Student: The target is a DUF488 domain-containing protein: MDIRLKRAYDHAARSDGPRILVDRIWPRGVAKEDADIAHWLKGLAPSSELRKWFGHDPDRWPGFRDRYFKELKSDGAAEDLDLFRQILKEHKRVTLVFAAKDTDHNNAVALRDFALSDQL

The starting binder is: SAREDFLKAAARFDIIQENPTEENFKKYGEALLSFAKSVLSVFAEAENPAEALKAAGFTQEDLDYLYDILEMFQEAGDLDEEDLKKFERILR

The predicted pose of the binder on its target:
Amino acid sequence: MDIRLKRAYDHAARSDGPRILVDRIWPRGVAKEDADIAHWLKGLAPSSELRKWFGHDPDRWPGFRDRYFKELKSDGAAEDLDLFRQILKEHKRVTLVFAAKDTDHNNAVALRDFALSDQL
Amino acid sequence: SAREDFLKAAARFDIIQENPTEENFKKYGEALLSFAKSVLSVFAEAENPAEALKAAGFTQEDLDYLYDILEMFQEAGDLDEEDLKKFERILR
């Protein structure tokens, strides 16, 4: 399974496969007609409380990742996680789309890690 | 009132989030950004910004929504990351 990551502000490409927005908030200035978002799975986004705690602080990345994995296993994420599993079964490649500026420490990176682990 | 201004901002944010077209970003984005900047300006001038907002009738849920608005603009490059971090500290 090929899971790619791309900022919402980078251009969509056909080679992306289905583009899945995994943020709670639609990114500013990314027009729907240009974004080519196949699925907006808001239930996979980290909670507002977790995002505020993390504050994009790299020192908090391991804690963010552990807490986010717990949120993905919760009832609140269950419906969108099931849909995500179905999409991954139907396609050879998907691209997780995210707005965060830090491309190394964000929810999309953590979601890909989760999906490639035995935890999905 | 401050709550009425917040409700207008929340409505604009909801329109953008429900239908994020180029037209809606043009129609509502500047007013929403102006509101976001005014909120940050108030925090910079207040001795007790969290207390002032609670006294004005803002709930914790309202403050979480304000954070979402500010984060959207920061991620797009329209606001400074340092300004967002100041707001985060007030929410704690």

All structures and effects on binding here are computed, not measured. What does Q17N do?

Tutor: It is predicted to be highly deleterious. Binder Gln17, in helix 1, rests against target Ile25 and Trp26 and hydrogen bonds to the Trp26 backbone. Asparagine keeps the amide but is a carbon shorter, so it may not reach. The variant cannot be placed reliably on the target.

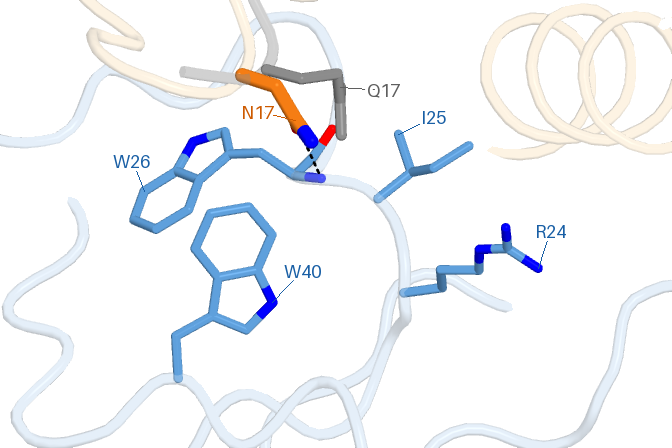
Q17N near target Ile25 and Trp26, with the old side chain gray, the new one orange and target residues blue. The close-ups each come from a single predicted structure, whose polar contacts are dashed; the text counts only contacts that most of the models share.

Student: What about Q74Y, in helix 4?

Tutor: The modelled interaction gets much stronger, making this the current lead. Position 74 keeps its backbone hydrogen bond to target Lys101, while the ring now lies against Lys101 and His56. Binder Glu71 and Glu75 also gain contacts with His56, so the broad aromatic side chain probably helps organize this patch.

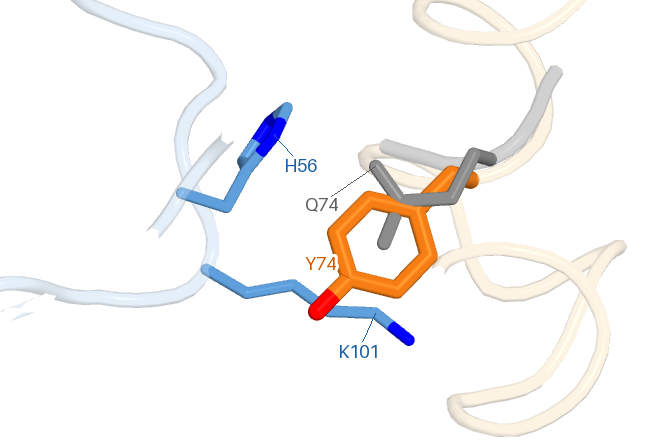
Q74Y beside target His56 and Lys101.

Student: With Tyr74 carried forward, how does F13Y/E75D/E88R/L91V fare?

Tutor: It scores far below the current lead. Binder residue 13 nearly loses target Ile25, and Asp75 gives up target His56, Ala100 and Lys101, although Arg88 and Val91 gain packing on target Asp57 and Lys52, respectively. This variant alone cannot assign the blame.

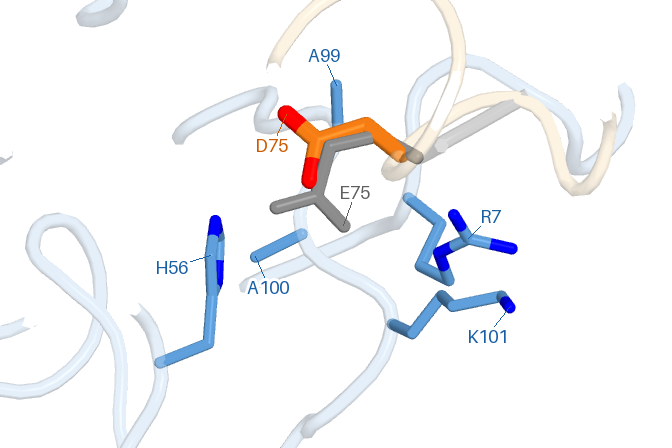
E75D with target Arg7, His56, Ala99, Ala100 and Lys101.

Student: And E88R alone?

Tutor: That is computed to be unfavorable. Glu88, in helix 5, hydrogen bonds to target His56. Arginine bonds to the target's Gly55 backbone instead, and binder Glu75 also loses its His56 bond. A looser hold on that histidine may be the cost in this setting.

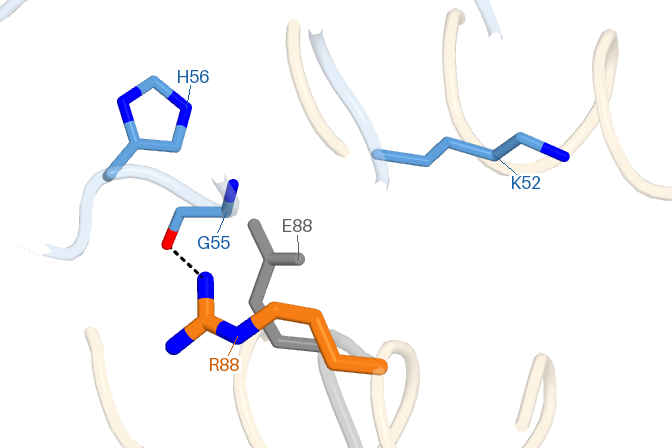
E88R near target Lys52, Gly55 and His56.

Student: What happens with M72Q?

Tutor: It is predicted to be neutral, so Met72 stays. This helix 4 methionine sits against target Ile25 and Arg28. Glutamine loses the Arg28 packing but keeps Ile25 and hydrogen bonds to its backbone, plausibly an even trade.

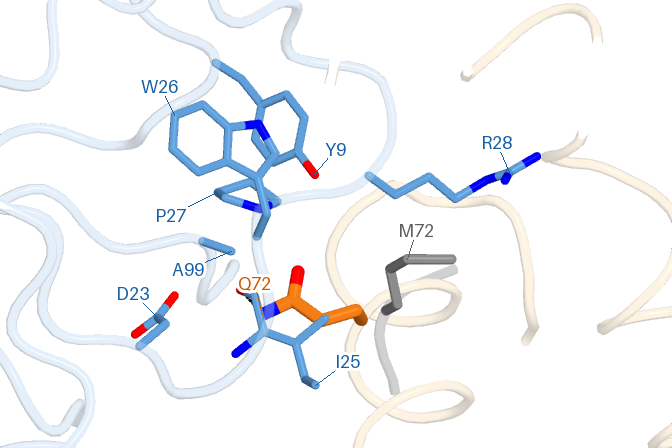
M72Q among target Ile25, Trp26, Pro27 and Arg28.

Student: How about E75D by itself?

Tutor: It scores level with the current lead and is not kept. The shorter acid retains its backbone bond to target Arg7 and its packing against Ala99, while losing His56, Ala100 and Lys101. Those contacts seem dispensable, and E75D alone does not explain the earlier combined loss.

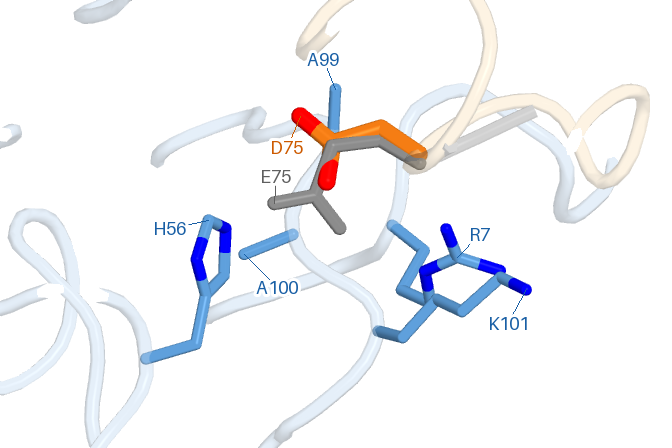
E75D beside target Arg7, His56 and Ala99.

Student: What does E71H do?

Tutor: The modelled interaction gets weaker. Glu71, in helix 4, forms a salt bridge with target Arg51. Histidine still hydrogen bonds to target Arg51 and His56 but is mostly uncharged, which suggests that the negative charge itself matters.

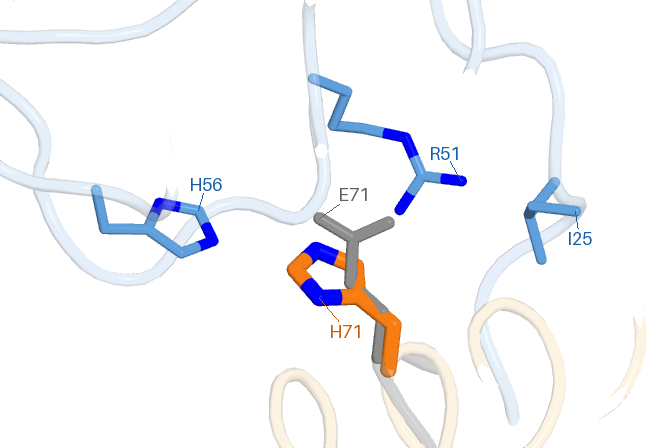
E71H with target Ile25, Arg51 and His56.

Student: And L84F, in helix 5?

Tutor: It is predicted to be tolerated, without gain, so leucine remains. Both side chains lean on target His56, and the ring apparently adds little to that contact.

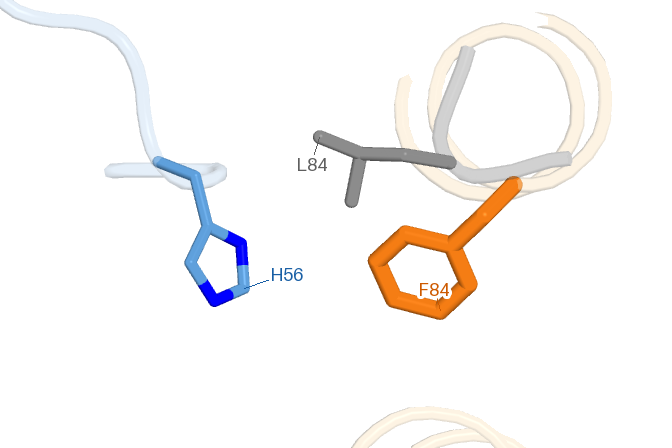
L84F next to target His56.

Student: How does F25T compare?

Tutor: It is predicted to be damaging. Phe25, in helix 2, spreads across the target loop from Arg28 to Ala31. Threonine offers only a hydrogen bond to the target's Gly29 backbone, and binder Gln17 slips off target Ile25. A small polar group probably cannot replace that coverage.

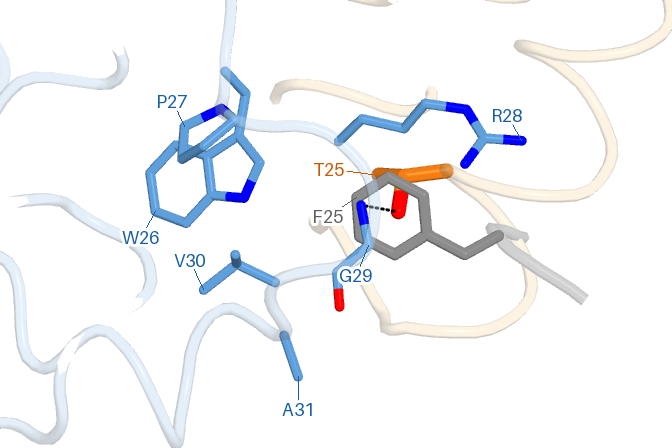
F25T along the target loop from Trp26 to Ala31.

Student: What about F25L/G29A/E75Y/E88D?

Tutor: This set scores below the current lead. On the target, Leu25 no longer reaches Arg28, Tyr75 lacks the hydrogen bonds to His56 and Lys101, and Asp88 finds no lasting partner. Binder Ala29, like the glycine before it, only grazes target Arg28. Any of these losses could contribute.

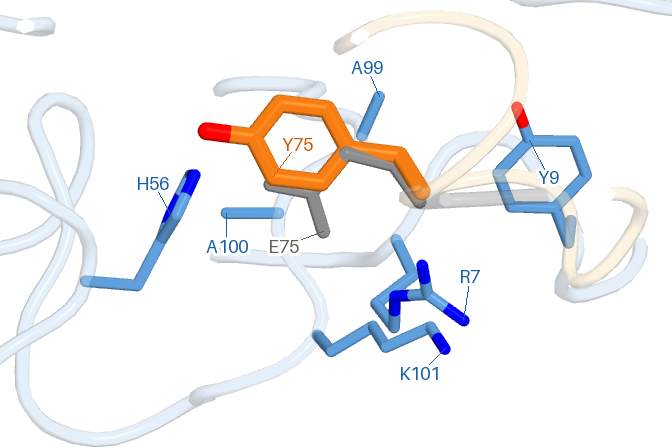
E75Y near target Arg7, His56, Ala99 and Lys101.

Student: And E30D/E71A/M72R/E75L?

Tutor: It is computed to be very unfavorable, and no dependable bound arrangement emerges. Binder residue 30 had no stable contact to lose, but Ala71 cannot form the salt bridge to target Arg51, Arg72 would bring positive charge near target Arg28, and Leu75 cannot make side-chain hydrogen bonds. Their separate effects are unknown.

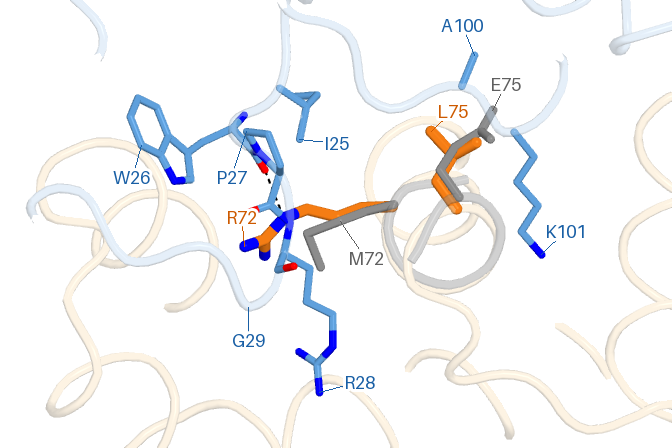
E75L and M72R with target Ile25, Arg28, Ala100 and Lys101.

Student: What comes of Q17A/E22D/Y67D/R92Y?

Tutor: The modelled interaction gets much weaker, again with no trustworthy placement. Alanine removes the Gln17 amide, a reasonable suspect given Q17N. But binder Glu22 also contacted target Glu33, Tyr67 rested on target Lys52, and Arg92 bonded to the target backbone at Lys52 and Trp53, so the cause is unresolved.

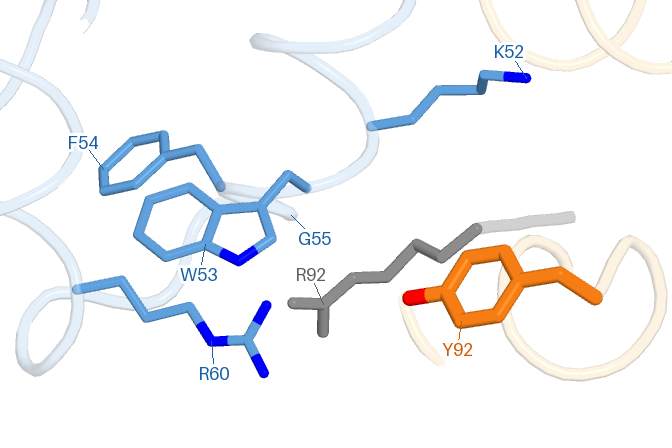
R92Y, laid onto the current lead's pose, near target Lys52, Trp53, Gly55 and Arg60.

Student: How does L91Q do?

Tutor: It is predicted to be strongly deleterious. Leu91, in helix 5, only brushes target Lys52, and glutamine only brushes Gly55, so direct contacts explain little. Binder Glu75 and Leu84 lose contacts with target His56, hinting that a polar residue here unsettles how the helices sit.

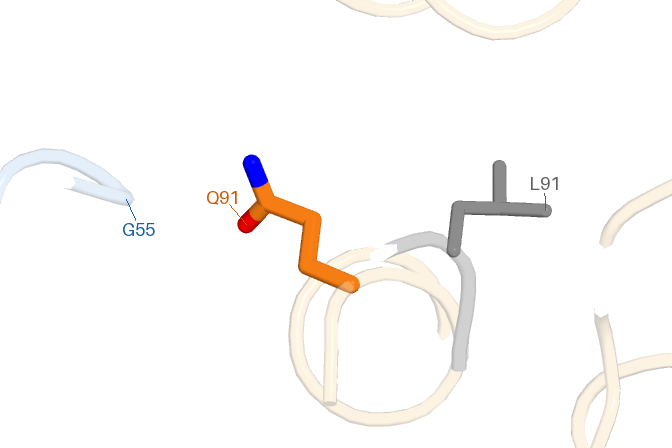
L91Q near target Gly55.

Student: And L63K, in helix 4?

Tutor: That is predicted to be beneficial, and it becomes the current lead. Neither leucine nor lysine makes a persistent contact with the target, so the contacts do not explain the gain.

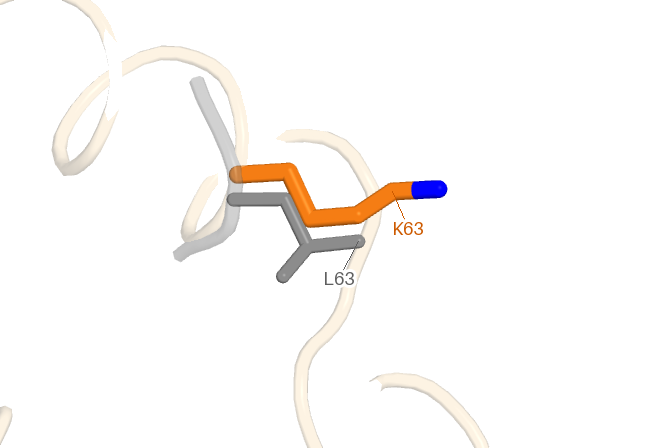
L63K, with no target residue close enough to draw.

Student: On top of Tyr74 and Lys63, what does F73T/F87I/E88R/L91F do?

Tutor: It is computed to be favorable and takes over as the current lead. Binder Phe91 settles against target Lys52, while Arg88 bonds to the target backbone at Gly55 and His56 and lies against Asp57. Binder Tyr67 also picks up target Arg51. Thr73 largely withdraws from target Arg28, and residue 87 stays out of contact. Since E88R alone was unfavorable, its effect may depend on its neighbors or be outweighed by them. No single substitution can take the credit.

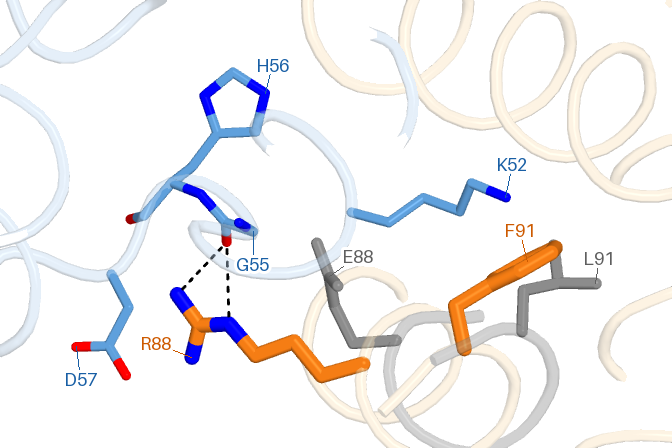
E88R and L91F with target Lys52, Gly55, His56 and Asp57.

Student: What about T73Q from there?

Tutor: It is predicted to be neutral, so Thr73 stays. Glutamine adds a hydrogen bond to target Arg28, but binder Ala76 loses its packing on target Tyr9, perhaps offsetting it.

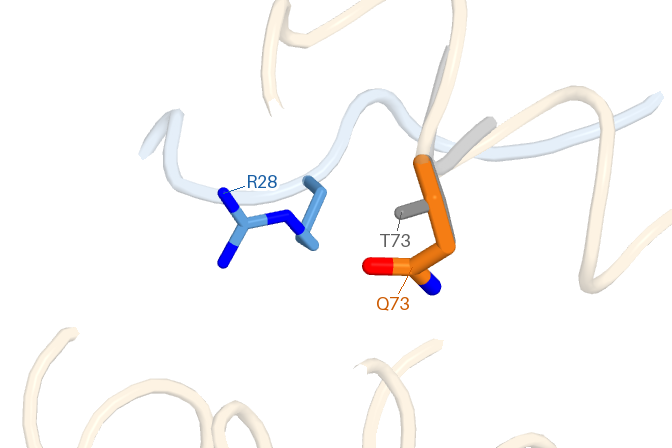
T73Q beside target Arg28.

Student: And E75D in this background?

Tutor: Again it is predicted to be tolerated, with no gain, and Glu75 is retained. Aspartate keeps target Arg7 and Ala99. It loses packing on His56 and Ala100 but also avoids the like charge of target Asp23.

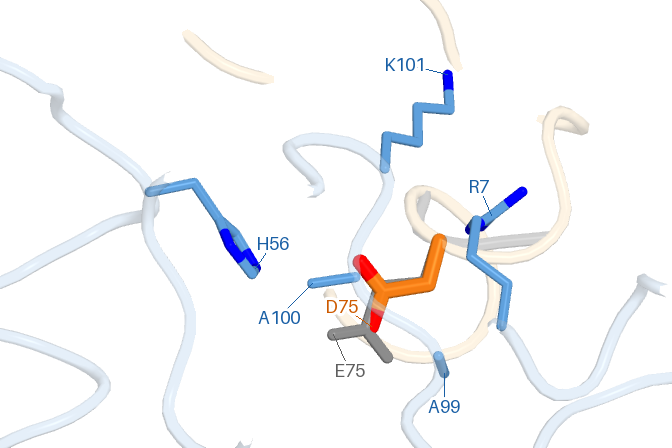
E75D near target Arg7, His56, Ala99 and Ala100.

Student: Which design is best overall?

Tutor: The one carrying L63K/F73T/Q74Y/F87I/E88R/L91F, which scores far above the start and has a confidently predicted interface: SAREDFLKAAARFDIIQENPTEENFKKYGEALLSFAKSVLSVFAEAENPAEALKAAGFTQEDKDYLYDILEMTYEAGDLDEEDLKKIRRIFR

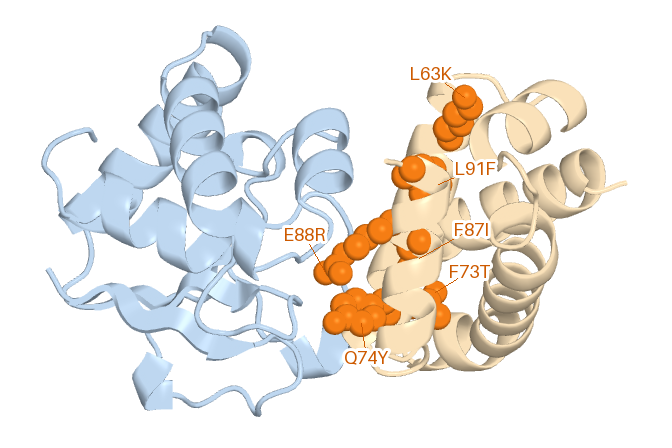
The final complex, with the target pale blue, the binder pale orange and side chains that differ from the start as orange spheres.

Student: So what does this target want from a binder?

Tutor: The predictions favor covering the target loop from Ile25 to Ala31, with a full-length glutamine at binder position 17 and a broad hydrophobic ring at 25. They favor tyrosine at 74 against target His56 and Lys101, and an acid at 71 facing target Arg51. Binder Asp64, Asp68 and Asp78 also form modelled salt bridges, though no variant tests them. Lysine is favored at 63 for unclear reasons, while Phe91 and Arg88 are supported only together with Thr73 and Ile87.

There is some latitude at binder positions 72, 73, 75 and 84. The predictions argue against shortening residue 17, making 25 small and polar, removing the charge at 71, placing glutamine at 91, or introducing Arg88 on its own.